The target is the LexA repressor from Pseudomonadota.

Target sequence: MQTRKPINIPVVAAPMQESDTAETSCSNSEIVALMVLGDSMAPEFIEGEILVIETGAPATDGLFVIGSADGEFIFRQLKRDDQGGWWLHALNPAYPDIAIAGPDTIKGVVTHKKRPGSRKSVKYYVPH

Starting minibinder sequence: NPEDEMFLRIFERQLEKVERMIELKRADPSLSDKRRRREVRAYEGARDWLKKEVAFYREELANQ

Structure prediction before any mutation:
């Protein structure tokens, strides 16, 4: 099994602003930016592009997400199969799908991307 | 341009958090030296590209 892929999300999706005991209501939703490393999501996402991610957002089939695999954060597309199973799917076919327990394991949802230093390169991946 | 202002706020806020995480990770006594170096290096990488992006948007907004 080939699992070599760069998973380099330097800022963890864990909520950094659990400031107080706000009673649960908040799913610690927060916007973070991460840079794409490696080619597991090529050709749609290229190394060096910037992802904007809403942490704690509910993840549904087809969204692009930050998940967890082998103790590391990983950028993939969330997929549900016709048997009810959930998978982290890489757009680059050289990388295998990774089974996960379900969407509750997702750390964040990619809302849009852009290239560094470019105002005109924004692309949205969620309804807005 | 309001979209530039939105991105600047996102990147500035995250840069501030990343800089705090570097300080916390450097001072965390519960991390092994190897784990500490790995985590600090990753946050320093993020800090560097966030600084560039913040500078870019500040310049864009200053030239409106």
């Amino acid at each position: 099994m080939q699992t070599r892929k760069p998973i380099n999300i330097p800022v963890v999706a864990a909520p950094m602003q659990e400031s107080d005991t706000a009673e649960t209501s908040c799913s610690n939703s927060e916007i973070v930016a991460l840079m794409v490393l490696g080619d597991s999501m090529a050709p749609e996402f290229i190394e060096g592009e910037i992802l904007v991610i809403e942490t704690g957002a509910p993840a549904t089939d087809g969204l692009f997400v930050i998940g967890s695999a082998d103790g590391e954060f990983i950028f993939r597309q969330l997929k549900r199969d016709d048997q009810g199973g959930w998978w982290l799917h890489a757009l680059n076919p050289a990388y295998p799908d990774i089974a996960i327990a379900g969407p509750d394991t997702i750390k964040g949802v990619v809302t849009h991307k852009k290239r560094p230093g470019s105002r005109k390169s924004v692309k949205y991946y969620v309804p807005h | 341009n309001p979209e530039d202002e939105m991105f600047l706020r996102i990147f500035e806020r995250q840069l501030e958090k990343v800089e705090r995480m570097i300080e916390l990770k450097r001072a965390d006594p519960s991390l092994s030296d190897k784990r500490r170096r790995r985590e600090v290096r990753a946050y320093e990488g993020a800090r560097d590209w966030l600084k560039k992006e913040v500078a870019f948007y500040r310049e864009e907004l200053a030239n409106q």

Nothing here is measured; every structure and outcome is a computed prediction.

## Mutant 1

What does the swap Glu3Gln in the starting binder do to binding?

Prediction: It weakens binding sharply. The binder's Glu3, in helix 1, hydrogen-bonds to target Tyr124, and the mutant has no reliable placement. Neutral glutamine can also form hydrogen bonds, so this contact hardly explains the loss. The start remains the incumbent, the best design so far.

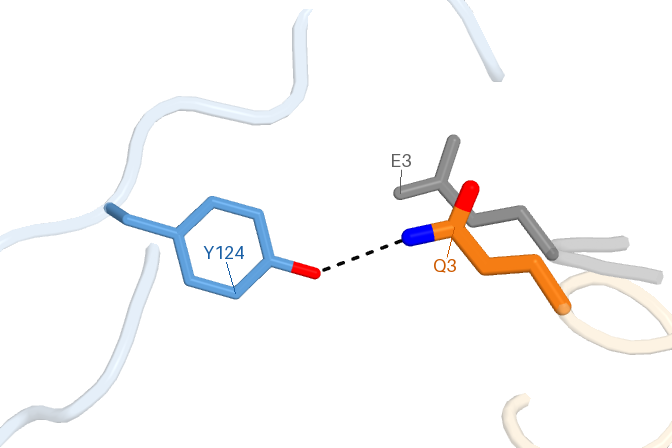
Glu3Gln beside target Tyr124, with the old side chain gray, the new one orange and target residues blue. Only one of the repeated predictions is pictured each time, with dashes for its possible hydrogen bonds; the discussion ignores those that don't recur across predictions.

## Mutant 2

Where does Phe56His stand relative to the incumbent?

Prediction: Far behind, with no clear binding position. The binder's Phe56, in helix 2, lies against the target's Gly117, Ser118 and Arg119. A smaller, more polar ring may cover this loop less well.

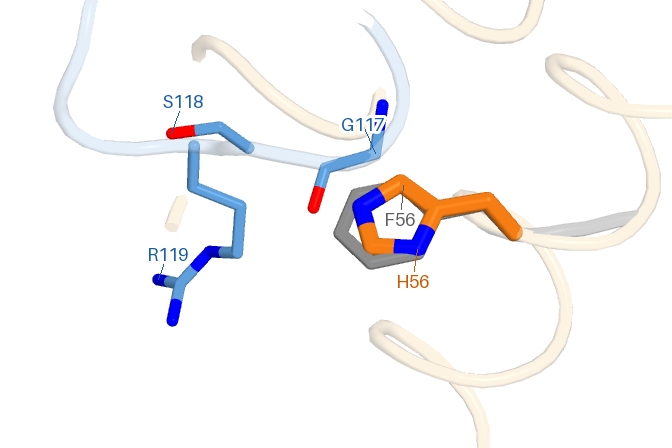
Phe56His overlaid on the incumbent's pose, with target Gly117, Ser118 and Arg119.

## Mutant 3

What is the expected binding outcome of Phe7Asp/Tyr57Thr?

Prediction: Probably much diminished binding. The binder's Phe7 rests on target His112, Lys114 and Val122, while its Tyr57 touches and hydrogen-bonds to that same lysine. The mutant's docking is uncertain, plausibly because short polar side chains cannot fill the space of two rings. Either swap could be responsible.

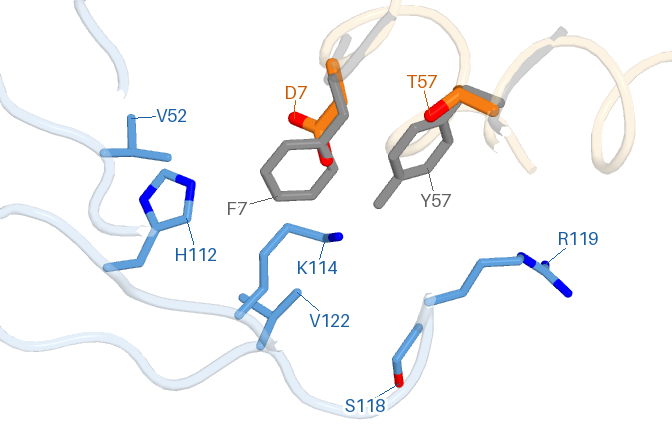
Phe7Asp/Tyr57Thr overlaid on the incumbent's pose, near target His112, Lys114 and Val122.

## Mutant 4

If Glu53Met/Tyr57Lys were the only difference from the incumbent, would binding remain the same?

Prediction: No, it would fall steeply, leaving no dependable pose. The binder's Glu53 touches target Ile50 and Pro116, pairs with Lys114 and hydrogen-bonds to the Gly117 backbone. Methionine lacks its carboxylate, and the new lysine may repel target Lys114.

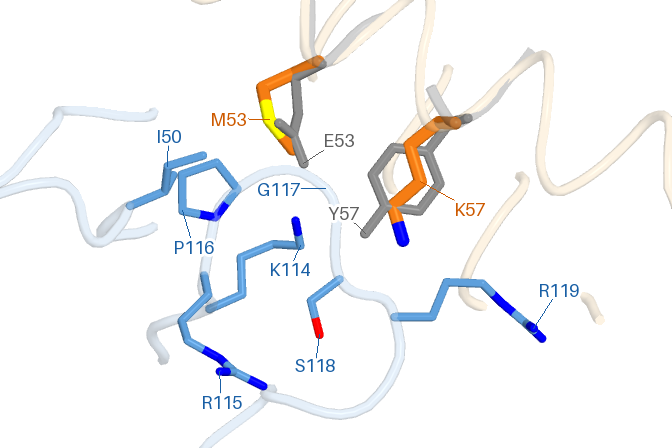
Glu53Met/Tyr57Lys overlaid on the incumbent's pose, near target Ile50, Lys114, Pro116 and Gly117.

## Mutant 5

Would Lys17Trp/Ala42Gln bind less well than the incumbent?

Prediction: Yes, far less well. The binder's Lys17 touches target Met16 and forms a salt bridge with Glu30; binder Ala42 sits against target Pro10. Both replacements are bulkier, so crowding could explain why no convincing complex emerges.

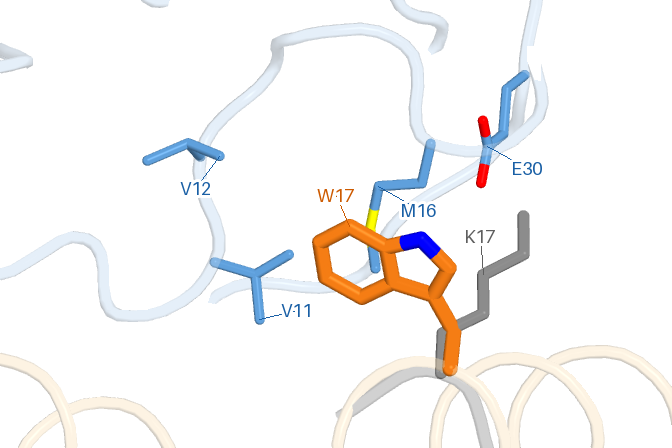
Lys17Trp overlaid on the incumbent's pose, near target Met16 and Glu30.

## Mutant 6

Is Asp4Tyr/Trp49Phe bad news for binding?

Prediction: Yes, very bad news. The binder's Asp4 pairs with target Arg119, and its Trp49 covers the target's hydrophobic Ala33, Leu34, Met35 and Ile50. The mutant cannot be placed reliably, perhaps because of the missing charge, the smaller ring at position 49, or both.

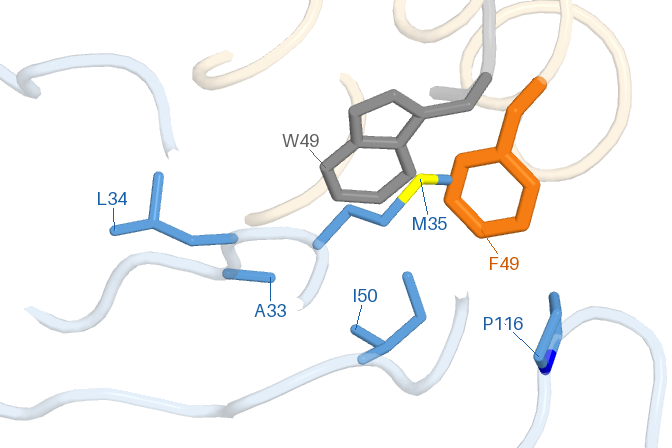
Trp49Phe with target Ala33, Leu34, Met35 and Ile50.

## Mutant 7

What does Tyr43Phe/Glu53Gln do to binding?

Prediction: It weakens binding greatly and leaves the pose in doubt. The binder's Tyr43, which touches target Pro10, loses its hydroxyl, and its Glu53 loses the charge facing target Lys114. Shapes barely change, which suggests that polar chemistry matters at one or both positions.

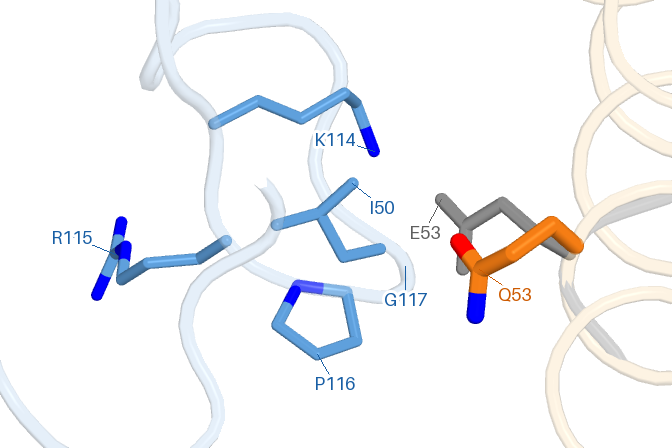
Glu53Gln overlaid on the incumbent's pose, near target Ile50, Lys114 and Gly117.

## Mutant 8

Where does Tyr57Asn stand relative to the incumbent?

Prediction: Far behind, without a settled position on the target. The binder's Tyr57 offers target Lys114 both a ring to lean on and a hydrogen bond. Asparagine is also polar, but is probably too short to do the same work.

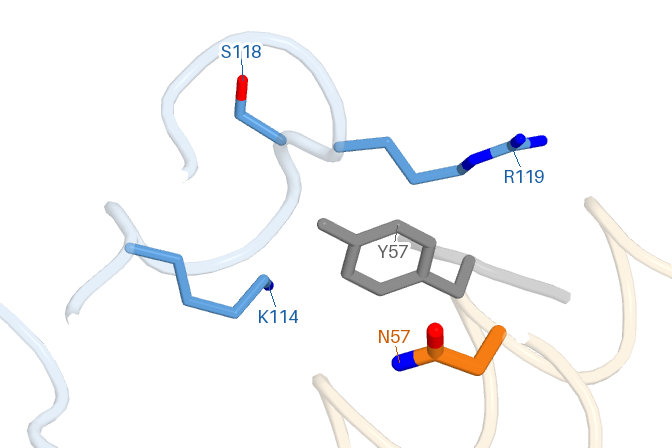
Tyr57Asn with target Lys114, Ser118 and Arg119.

## Mutant 9

What is the expected binding outcome of Val18Thr?

Prediction: Probably improved binding. Binder position 18, in helix 1, makes no lasting contact with the target as either valine or the similarly shaped but more polar threonine, so the contacts do not explain the gain. Val18Thr is carried forward in the new incumbent.

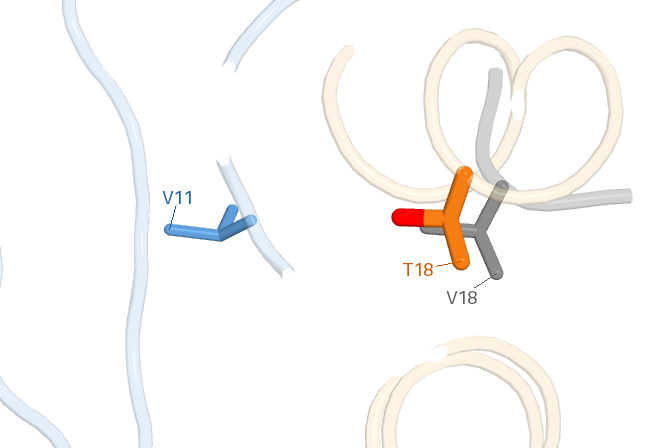
Val18Thr with target Val11.

## Mutant 10

If Lys17Glu/Glu60Tyr were the only difference from the incumbent, would binding remain the same?

Prediction: No, it would drop sharply. The binder's Lys17 now touches target Gln17 and still pairs with Glu30, while binder Glu60 pairs with target Arg119. Neither salt bridge can survive these swaps, and the mutant's placement is unclear. The new glutamate may also repel target Glu30.

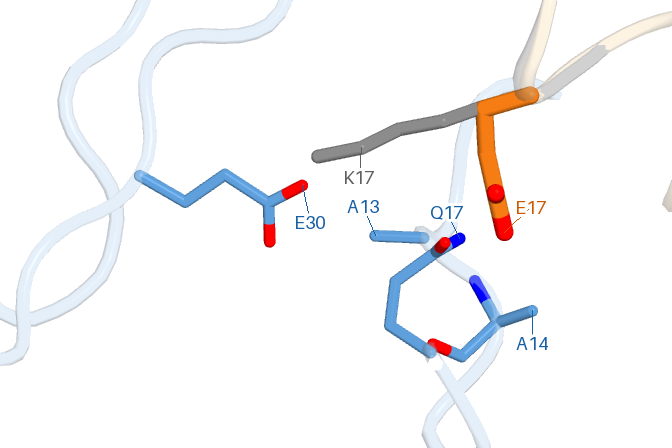
Lys17Glu overlaid on the incumbent's pose, near target Gln17 and Glu30.

## Mutant 11

Would Phe56Arg bind less well than the incumbent?

Prediction: Yes, much less well, and no trustworthy complex results. The binder's ring on the target loop from Gly117 to Arg119 gives way to a flexible, positive side chain. As with histidine, lost nonpolar surface is a likely cause, here perhaps compounded by repulsion from target Arg119.

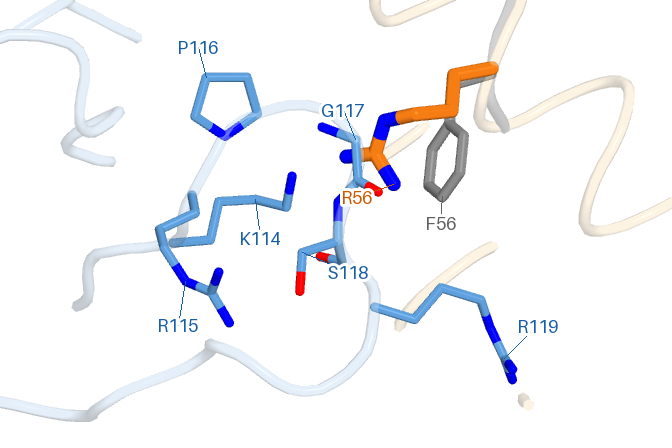
Phe56Arg overlaid on the incumbent's pose, with target residues Lys114 through Arg119.

## Mutant 12

Is Ala46Val/Trp49Ile bad news for binding?

Prediction: Yes, the loss is large and the docking uncertain. The binder's Ala46 has no persistent target contact, whereas its Trp49 spans target Ala33, Leu34, Met35 and Ile50. Isoleucine, like phenylalanine, may be too small for this patch, though neither is tested alone.

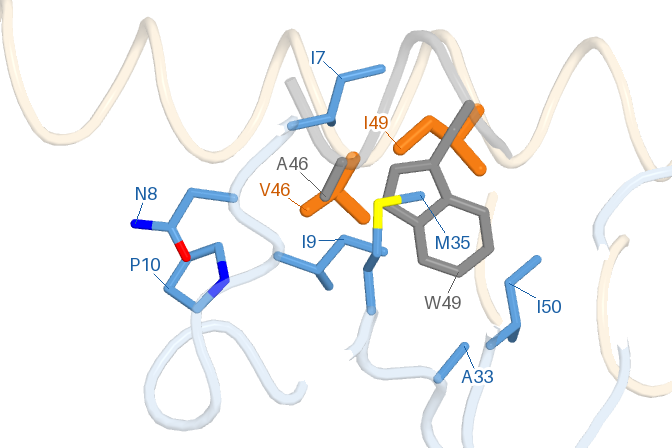
Ala46Val/Trp49Ile near target Pro10, Ala33, Met35 and Ile50.

## Mutant 13

What does Ile10Thr/Lys17Leu do to binding?

Prediction: It weakens binding. Binder Thr10 still meets target Ile31, though threonine offers less hydrophobic surface. Binder Leu17 gives up the lysine's contacts with target Gln17 and Glu30 and only grazes Ala13. A new contact between binder Tyr43 and target Val12 apparently fails to compensate.

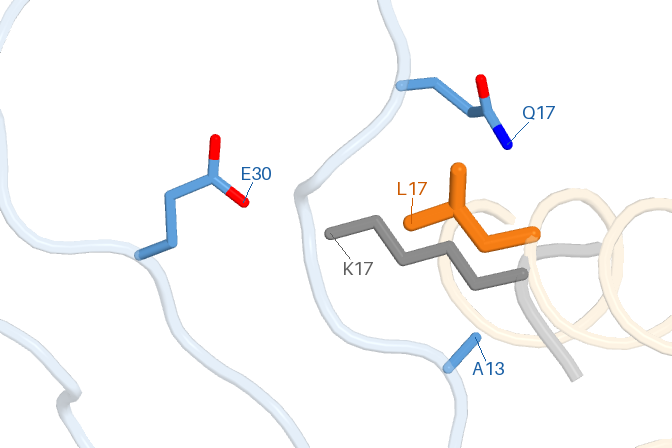
Lys17Leu with target Ala13, Gln17 and Glu30.

## Mutant 14

Where does Leu24Met/Phe56Trp stand relative to the incumbent?

Prediction: Far behind, with its position unresolved. The binder's Leu24 has no regular partner on the target, while its Phe56 fits against the loop around target Ser118. Tryptophan may be too large there, although the methionine could contribute.

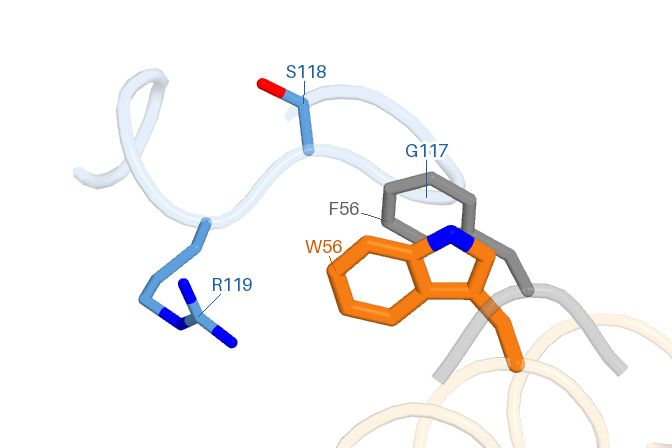
Phe56Trp with target Gly117, Ser118 and Arg119.

## Mutant 15

What is the expected binding outcome of Phe7Tyr/Glu60Val?

Prediction: Probably improved binding. Binder Tyr7 keeps a ring against target His112 and Lys114, loses touch with Val122 and adds a hydrogen bond to His112. Binder Val60 still rests on target Arg119, without the salt bridge.

Elsewhere, binder Tyr57 trades its packing against target Lys114 for a hydrogen bond to the Ser118 backbone, and binder Glu3 releases target Tyr124. The new hydroxyl may help, but neither swap is isolated. Both join the incumbent.

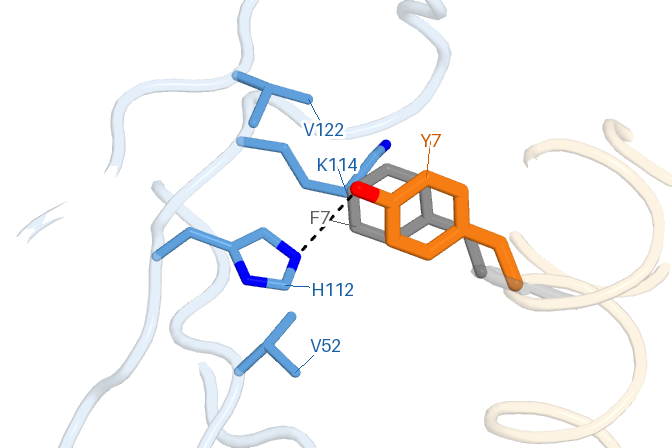
Phe7Tyr with target Val52, His112, Lys114 and Val122.

## Mutant 16

If Asp4Gln/Tyr43Ile were the only difference from the incumbent, would binding remain the same?

Prediction: No, it would decrease greatly, with no credible pose. The binder's Asp4 supplies the remaining salt bridge to target Arg119, which glutamine cannot form. That may explain the loss, although binder Tyr43 could matter despite having no consistent target contact in the incumbent.

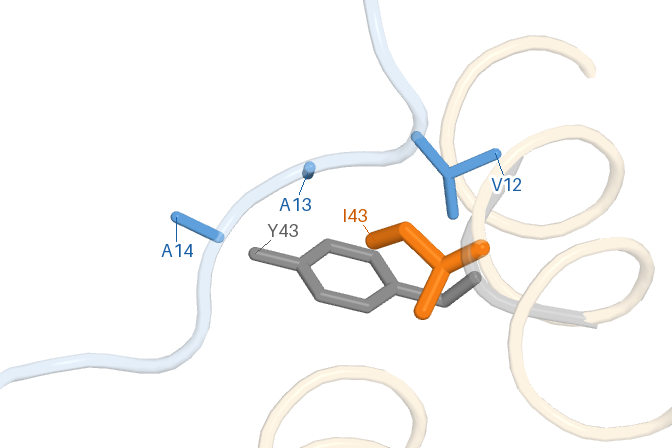
Tyr43Ile overlaid on the incumbent's pose, with target Val12, Ala13 and Ala14.

## Mutant 17

Would Gln14Thr/Arg38Ala bind less well than the incumbent?

Prediction: No, it would bind far better. Binder Thr14 preserves the glutamine's packing and backbone hydrogen bond with target Ala33, and touches Pro15 in place of Val32. Target Val32 now meets binder Ile10. Binder Ala38 gives up the arginine's salt bridge to target Glu72 and finds no stable partner. The shorter side chains may let the binder seat more snugly, but their effects cannot be separated. Both swaps are kept.

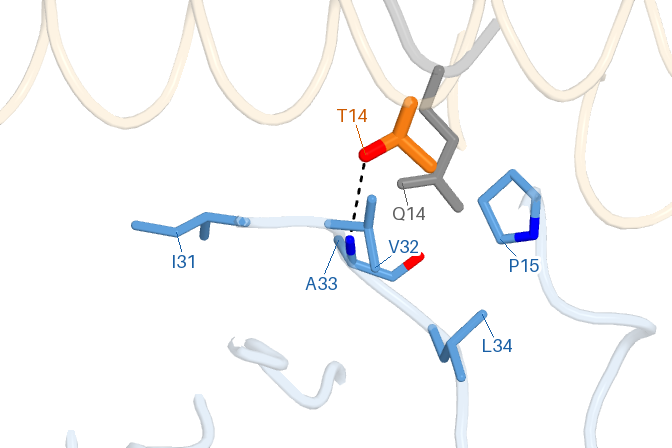
Gln14Thr near target Pro15, Val32 and Ala33.

## What the target wants

The best design overall carries Phe7Tyr/Gln14Thr/Val18Thr/Arg38Ala/Glu60Val. It is predicted to bind far better than the start, through a confidently modelled interface.

Final sequence: NPEDEMYLRIFERTLEKTERMIELKRADPSLSDKRRRAEVRAYEGARDWLKKEVAFYREVLANQ

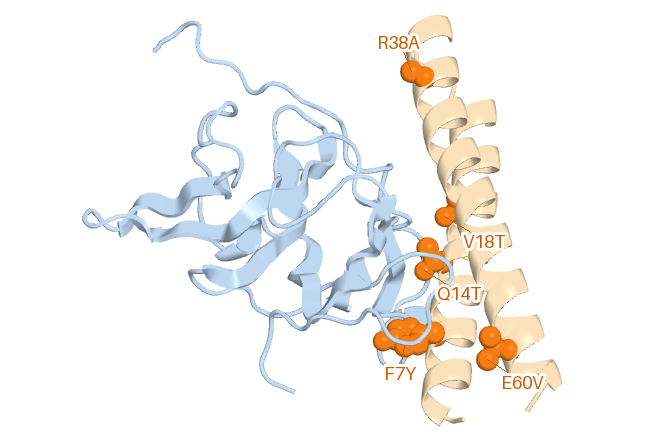
The final complex, with the target pale blue, the binder pale orange and side chains that differ from the start as orange spheres.

On the target's strands, the predictions favor hydrophobic cover: binder Ile10 on target Ile31 and Val32, binder Phe11 on target Ala33 and Ile50, and the binder's broad Trp49 across target Ala33 to Met35 and Ile50. Beside these, they favor side chains that both pack and hydrogen-bond, as binder Tyr7 does at target His112 and binder Thr14 at target Ala33.

Along the target stretch from Lys114 to Arg119, they favor a binder with glutamate at 53, phenylalanine at 56 and a long, hydrogen-bonding tyrosine at 57, plus aspartate at 4 to pair with the arginine. The target loop from Ala13 to Gln17 is met by the binder's Thr14, Lys17, Met21, Leu24 and Tyr43.

Salt bridges appear unequal in value, since the best design does without those from binder positions 17, 38, 53 and 60. Single swaps in the binder favor threonine at 18 and argue against glutamine at 3, histidine or arginine at 56, and asparagine at 57. Less certainly, because the swaps come in pairs, the predictions also discourage shrinking its Trp49, removing the ring at 7, neutralizing Asp4 or Glu53, and replacing Lys17 or Tyr43.